# Edits to a minibinder against a pyridoxamine 5'-phosphate oxidase family protein

The target is a pyridoxamine 5'-phosphate oxidase family protein from a Dehalococcoidia bacterium.

Target sequence: MESNSQRDRPHMPEGYGVGDPQYGFEPVEWTWVVEQMSEARSYWIATNRADGPPHVVPVWGLWLNDQFHFFSDPDSLKDRNIRRDPRTVVHLESGDHVVILEGQMLFHRATAEIVSAYESKYGISFGGELEEVYTLEMSKVIAWTESDFPKTATRWQF

Starting binder: MEEVREKVRRIKEKYGDLVKVEERKEGIRIKLYDPEVDSVMMVLVRYDGKVYVAPIDPSPELEEILEDIMRELLS

Co-folded model of the target and the binder:
């Protein structure tokens, strides 16, 4: 993942640390992103309604091999939205430890590794009923800690 | 086998359109869907009595209903 990405600072308005000395950029590391995404139990997902307004709801999800996965039911609105327009945003619940993933959802047959990790994460066994999954093909990740925002704001482009 | 079907019938009677019931070869799948928050939770109760839960998109309201359903299925 990181070998094919460019890390830099998101655009920052003047006054948010303009003119900092050479010590004013302390980016979060990708390993911190992995930790936050792995530890979270719920995530927010934003999808596109047919008539344009966003749809935003929480989901269970899995961070595995530097990718975000989640299972969706075809009767749900978010699933219909993604099937029509796969562009999505996934982000953590917290405004203090922020990770925002942007990209497109890929629908595919779940591997045994994904199913096993998902069931292990949530302490469930669904008897083989988890057959297909969405995996986010990320184009951009933004992360920061609110307490140290000007220094920690970090972006990866893929 | 008939015990599982009878329990599921009672669940469907209690919750009506909040639950969708689908018979599978190995058991019965119960789907909970709340369109207000786009929440989905699923339960598979096998005819041998084993119960599996997949809270794909949980919500507090559906979790309470799920707890009641589990009490019925495991009673």
């Amino acid at each position: 993942m990181e070998s094919n990405s460019q890390r830099d600072r998101p655009h920052m308005p003047e006054g948010y640390g303009v003119g900092d000395p050479q010590y004013g950029f302390e980016p979060v590391e990708w390993t911190w992103v992995v930790e936050q995404m792995s530890e979270a139990r719920s995530y927010w997902i934003a999808t596109n309604r047919a008539d344009g307004p966003p749809h935003v709801v929480p989901v269970w999800g899995l961070w595995l091999n530097d990718q975000f996965h989640f299972f969706s039911d075809p009767d749900s609105l978010k699933d219909r939205n993604i099937r029509r327009d796969p562009r999505t945003v996934v982000h953590l619940e917290s405004g203090d430890h922020v990770v925002i993933l942007e990209g497109q959802m890929l629908f595919h047959r779940a591997t045994a590794e994904i199913v096993s990790a998902y069931e292990s994460k949530y302490g469930i066994s669904f008897g083989g009923e988890l057959e297909e999954v969405y995996t986010l093909e990320m184009s951009k990740v933004i992360a920061w800690t609110e307490s140290d925002f000007p220094k920690t704001a970090t972006r990866w482009q893929f | 086998m008939e015990e599982v079907r009878e329990k599921v019938r009672r669940i469907k009677e209690k919750y009506g359109d909040l639950v969708k019931v689908e018979e599978r070869k190995e058991g019965i799948r119960i789907k909970l869907y709340d369109p207000e928050v786009d929440s989905v939770m699923m339960v598979l109760v096998r005819y041998d009595g084993k119960v599996y839960v997949a809270p794909i998109d949980p919500s507090p309201e559906l979790e309470e209903i799920l707890e009641d359903i589990m009490r019925e299925l495991l009673s």

All structures and binding outcomes here are computed predictions, not measurements.

## 1. V40K and V53L

Per the model, V40K with V53L probably impairs recognition of the target, so the starting design is retained. Binder V40 originally rests against target D73, and V53 only grazes target I124, S125 and F126. Lysine could in principle pair with that aspartate, but the mutant cannot be placed reliably, and neither edit can be blamed alone.

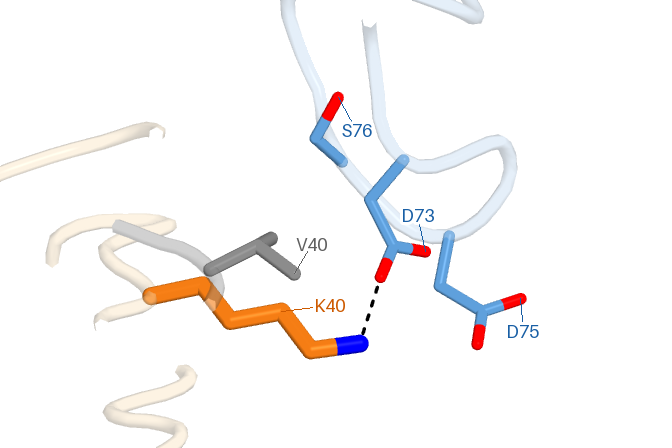
V40K beside target D73, D75 and S76, with the old side chain gray, the new one orange and target residues blue. These views use one predicted model apiece and draw its polar contacts as dashes; the text goes by what most predictions agree on, which may be fewer bonds.

## 2. P55G and I56P

Carrying P55G and I56P, the binder is predicted to bind more readily, and both edits are kept. Binder P55 lay against target W60 and I124, whereas G55 hydrogen-bonds to W60 through its backbone. Position 56 leaves target F71 for P58, V59 and W60. The binder shifts, losing some packing on target F126, while its D38 gains a hydrogen bond to target H55. Flexible glycine followed by rigid proline may fit this loop better around the tryptophan.

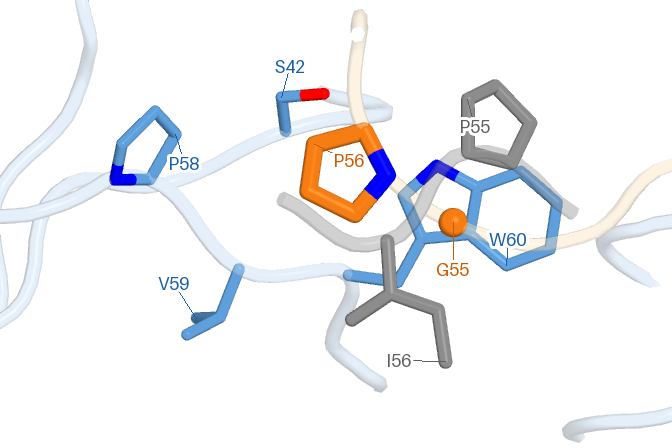
I56P and P55G near target S42, P58, V59 and W60, with the old binder overlaid on the new pose.

## 3. K25E and P56T

With K25E and P56T, the modelled association seems to deteriorate, and neither edit is kept. Binder position 25 has no lasting target contact either way. T56 gains a backbone hydrogen bond with target W60 and touches F71, but gives up the proline's packing, which may be worth more. Binder D38 also loses its bond to target H55.

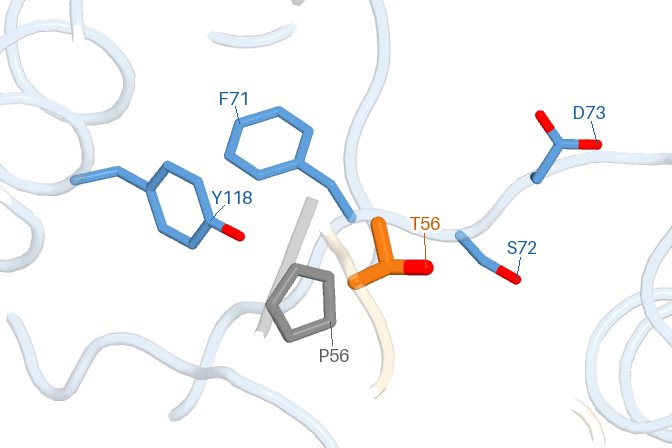
P56T near target F71, S72, D73 and Y118, with the old binder overlaid on the new pose.

## 4. K25E

With K25E alone in place, the binder is predicted to bind far worse, and the edit is dropped. Binder K25 has no stable partner on the target, so lost contacts do not explain why the mutant lacks a credible binding mode.

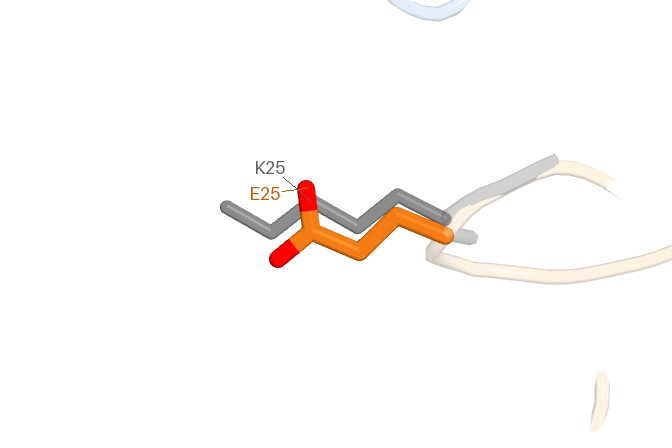
K25E overlaid on the earlier design's pose, with no target residue near enough to draw.

## 5. R46H

When R46H is applied, binding is expected to strengthen, and this mutant becomes the best design so far. Binder R46 made no persistent contact, whereas H46 rests on target S125 and hydrogen-bonds to its backbone. The compact ring probably suits this target loop better than a long, mobile arginine.

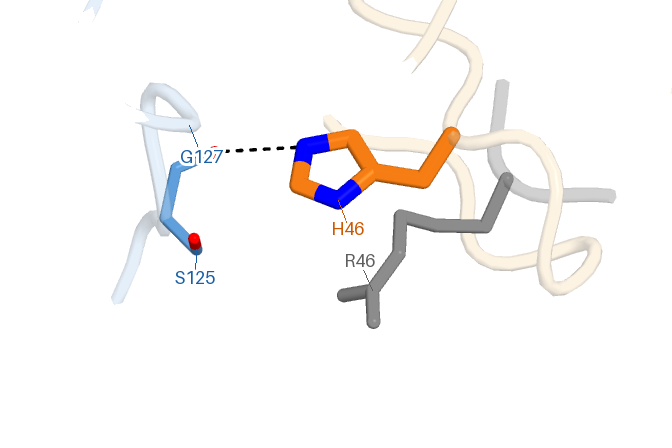
R46H beside target S125 and G127.

## 6. K25E

Per the model, K25E on the design containing H46 probably leaves recognition intact; it is not adopted. Neither side chain engages the target steadily. Comparison with mutant 4 suggests that this edit's effect depends on the surrounding design.

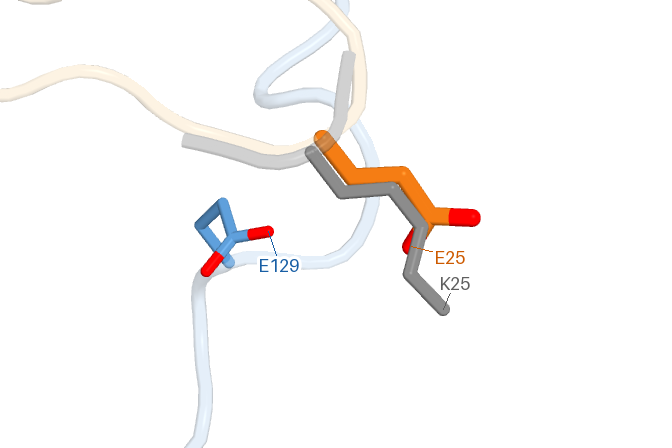
K25E with target E129.

## 7. E26K

Carrying E26K, the binder is predicted to bind about as before, and the edit is not kept. Both side chains lie against target G127, which offers no charge to favor either. Binder D38 gains a backbone hydrogen bond to target K78 without evident benefit.

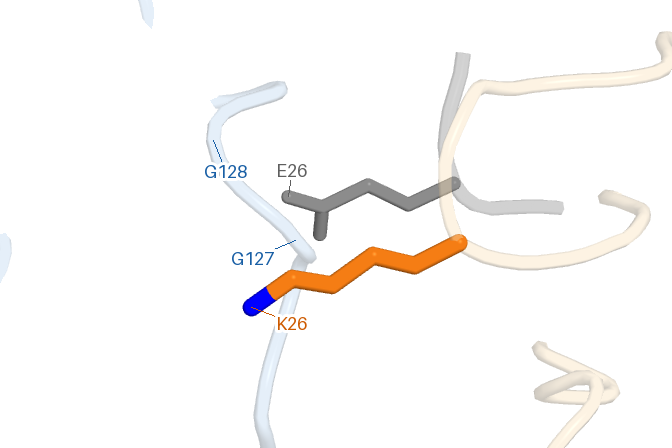
E26K beside target G127 and G128.

## 8. R29Q, K31Y and V40Y

With R29Q, K31Y and V40Y, the computed association seems to deteriorate sharply, and the mutant is discarded. Binder R29 formed a salt bridge with target E129, and K31 with target D73 and D75. Removing both positive charges while crowding two tyrosines near D73 may explain why no reliable pose emerges.

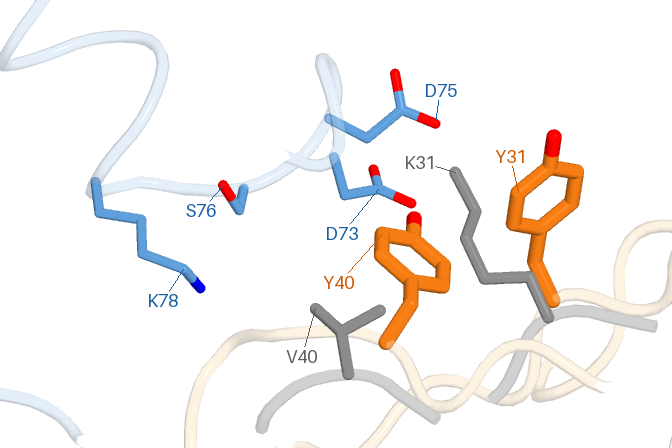
V40Y and K31Y overlaid on the earlier pose, near target D73, D75, S76 and K78.

## 9. K31A and A54E

With K31A and A54E in place, predicted binding is far worse and the pose uncertain, so both are dropped. Alanine cannot maintain the salt bridges of binder K31, and glutamate introduces charge where binder A54 nestled against target W60 and F126. Either change could be costly.

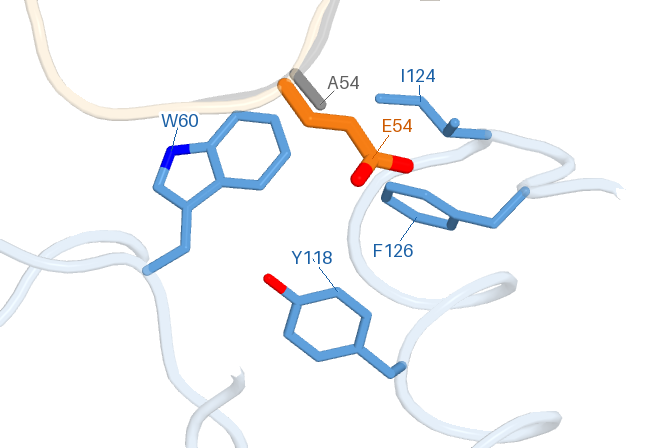
A54E overlaid on the earlier pose, among target W60, Y118, I124 and F126.

## 10. D38F and L44A

When D38F and L44A are applied, binding is expected to weaken greatly, and neither is retained. Binder D38 hydrogen-bonded to target H55 and the backbone of L77 and K78, and paired with the K78 charge. Phenylalanine can do none of this, while L44A shortens a side chain that met target F126. No dependable complex is obtained.

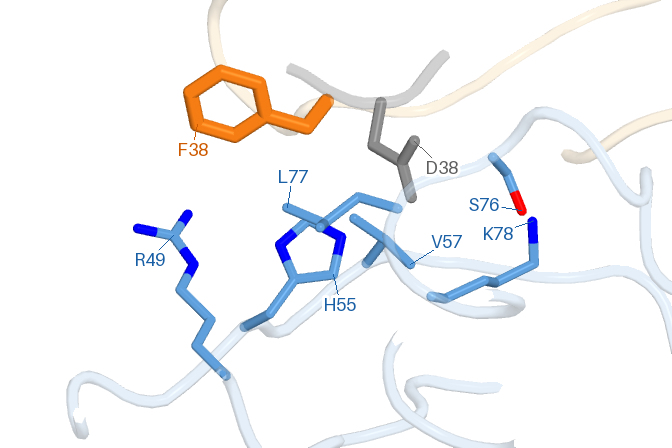
D38F among target R49, H55, V57, S76, L77 and K78.

## 11. Y52L and V53I

Per the model, Y52L with V53I probably impairs recognition severely, and both are rejected. Binder Y52 sat against target I124, which L52 hardly reaches; position 53 stays marginal. Binder H46 also loses its hold on target S125, suggesting that the larger tyrosine supports this edge of the interface.

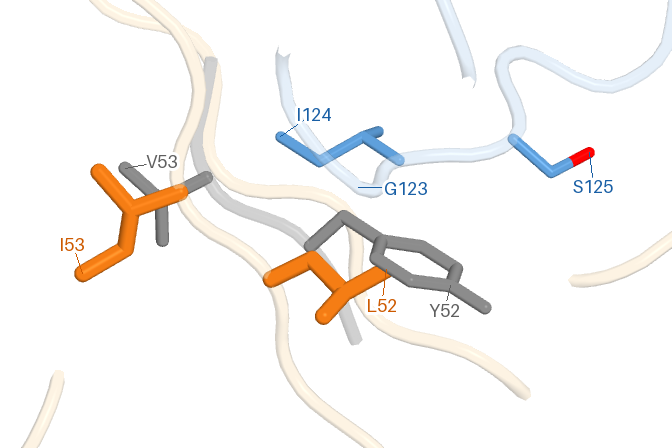
Y52L and V53I beside target G123, I124 and S125.

## 12. E26Q, R29S and G55A

Carrying E26Q, R29S and G55A, the binder is predicted to bind far less readily, with no settled pose, and none is kept. Binder E26 had touched target G127. Serine cannot replace the R29 salt bridge to target E129, and alanine may strain the backbone that bonded to target W60. These effects cannot be separated.

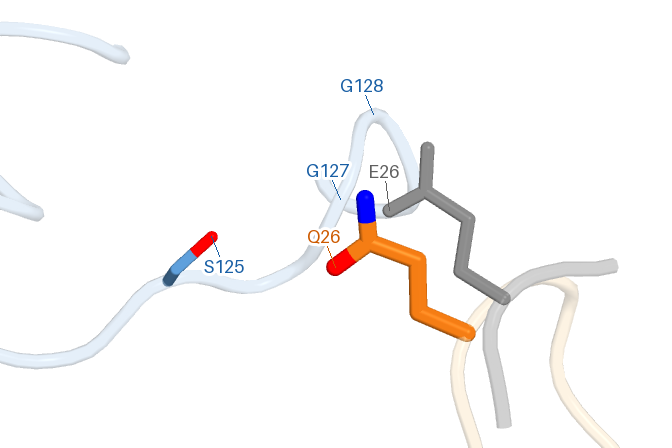
E26Q beside target S125, G127 and G128.

## 13. D38W and P56D

With D38W and P56D, the modelled association seems to deteriorate badly, and the mutant, which cannot be positioned with confidence, is discarded. Tryptophan cannot reproduce the polar network of binder D38, and aspartate probably suits target P58, V59 and W60 less well than nonpolar proline.

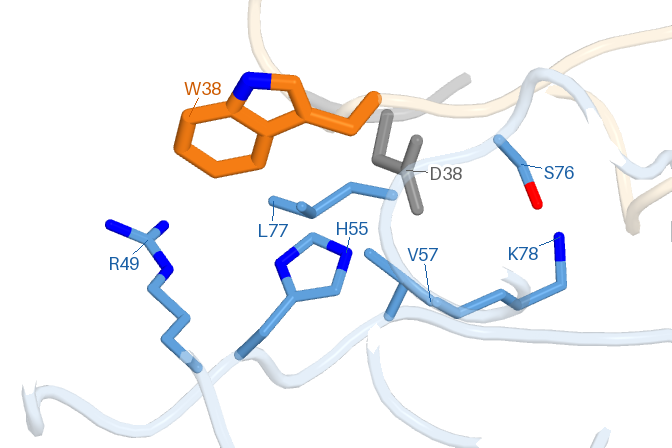
D38W among target R49, H55, V57, S76, L77 and K78.

## 14. K25E and L62Q

With K25E and L62Q in place, the binder plausibly binds better in the model and becomes the best design so far. Neither position contacts the target consistently, before or after. Binder D38 gains a backbone hydrogen bond to target K78, but that brought no benefit in mutant 7, so the improvement remains unexplained.

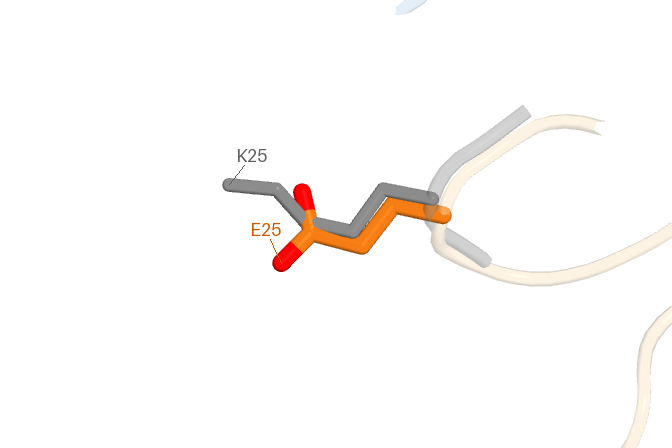
K25E, with no target residue near enough to draw.

## 15. H46E

When H46E is applied, predicted binding weakens greatly and no trustworthy pose remains, so binder H46 stays. Glutamate lacks the ring that rested on target S125 and cannot donate a hydrogen bond. Together with mutant 5, this suggests a specific fit for histidine.

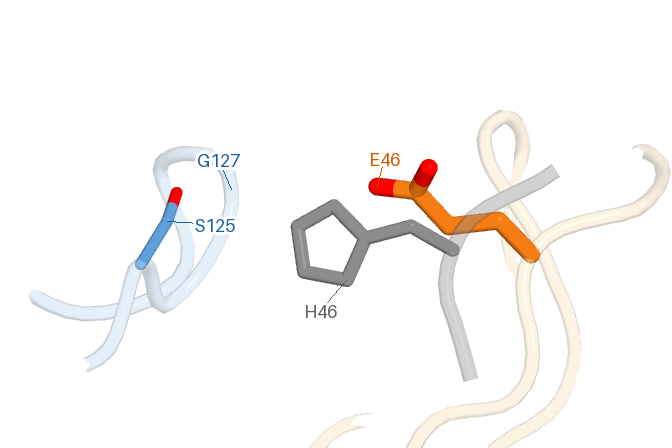
H46E beside target S125 and G127.

## 16. R29V

Per the model, R29V probably leaves recognition intact; it is not carried forward. Valine still touches target E129 but forms no salt bridge, and binder E22 now sits near that like charge. Binder K31 loses its packing on target D73 and its bridge to D75. Both lost salt bridges thus appear dispensable here.

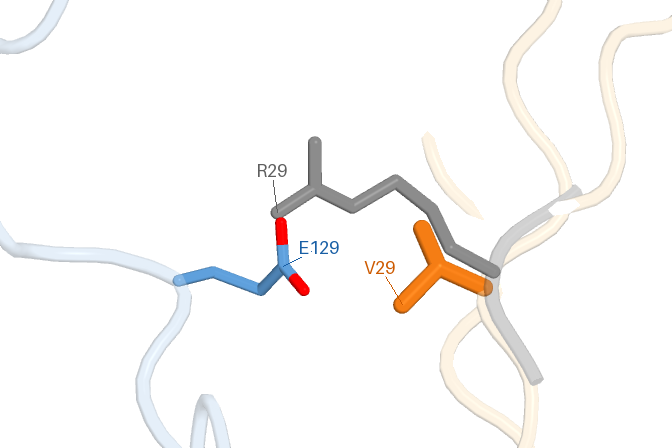
R29V beside target E129.

## 17. E26K, L44I and Y47F

Carrying E26K, L44I and Y47F, the binder is predicted to bind more readily, and all three are kept. Binder position 26 leaves target G127, and the backbones of E25 and K26 now bond to target E129. Binder R29 switches its salt bridge to target E131 and bonds to the F126 backbone, while binder K31 loses some contact with target D73 and D75.

Binder I44 preserves packing on target F126, and position 47 remains unengaged. The rearranged polar contacts may explain the gain, although E26K alone was neutral in an earlier design.

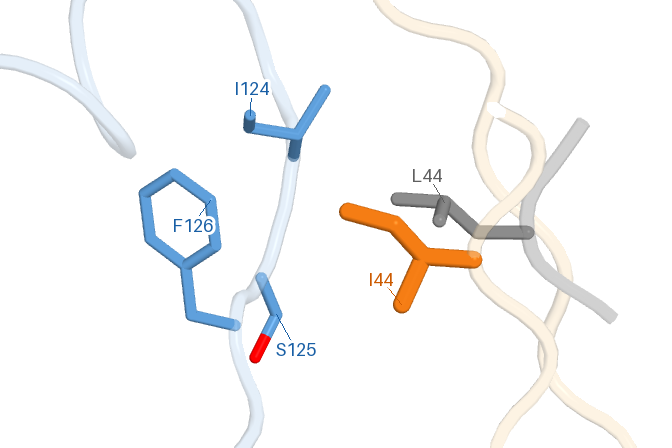
L44I beside target I124, S125 and F126.

## 18. L18E, M42I and I69V

With L18E, M42I and I69V, the computed association seems to hold, and the best design so far is unchanged. Binder positions 18 and 69 have no regular target partners, and M42 only brushed target F126. Losing that touch and the bond from binder R29 to the F126 backbone has little net effect.

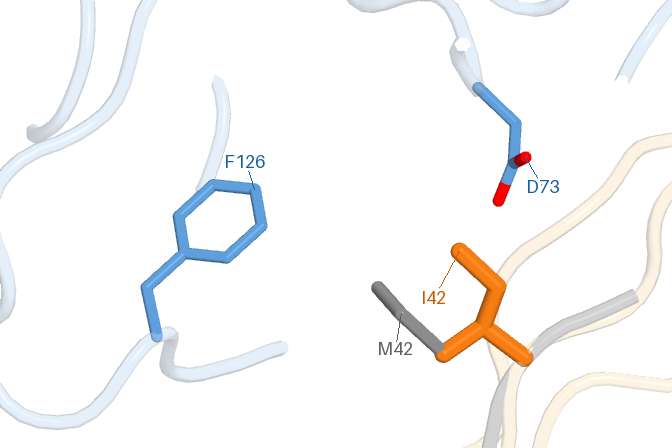
M42I with target D73 and F126.

## 19. M42I and I69V

With just M42I and I69V in place, the binder plausibly binds worse in the model, and both are dropped. Binder I42 grazes target D73, K31 recovers its aspartate contacts, and A54 meets target F126. These gains may not offset the hydrogen bonds lost by binder E25, K26 and R29. Only L18E separates this mutant from the previous one, and no direct contact explains its effect.

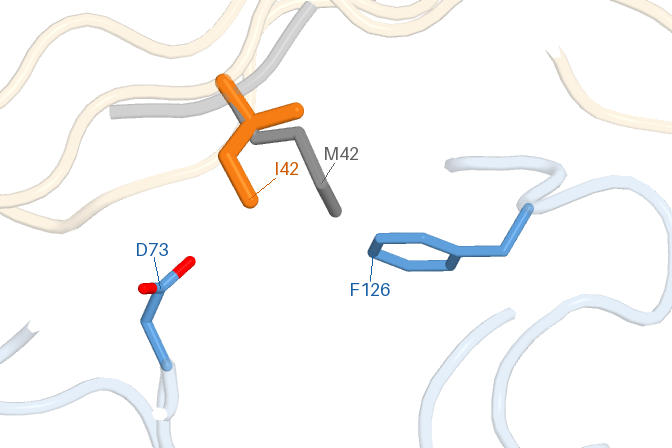
M42I with target D73 and F126.

## What the target wants from a binder

Mutant 17 is the overall best and is predicted to bind far better than the start, with a confidently modelled interface. It carries K25E, E26K, L44I, R46H, Y47F, P55G, I56P and L62Q.

Final binder: MEEVREKVRRIKEKYGDLVKVEEREKGIRIKLYDPEVDSVMMVIVHFDGKVYVAGPDPSPEQEEILEDIMRELLS

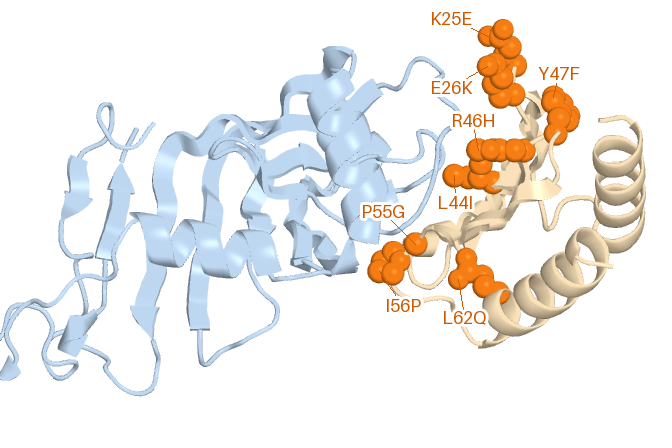
The final complex, with the target pale blue, the binder pale orange and side chains that differ from the start as orange spheres.

The predictions favor aspartate at binder position 38 to engage target H55, L77 and K78, and histidine at 46 against target S125, the preference best supported by single edits. Positive residues face the target's acidic loops: binder K20 and K31 meet target D75 and D73, while binder R24 and R29 meet the target's E129 and E131 patch, although valine was tolerated at 29. Binder positions 25 and 26 contribute through their backbones.

For packing, the favored binder has G55 and P56 beside target W60, small nonpolar residues at 40 and 54, an aliphatic residue at 44 against target F126, and tyrosine at 52 against target I124.

The predictions disfavor glutamate at binder position 46. On the weaker evidence of combined edits, they also disfavor aromatics at 38, acids at 54 or 56, large residues at 40, and replacing K31 or Y52.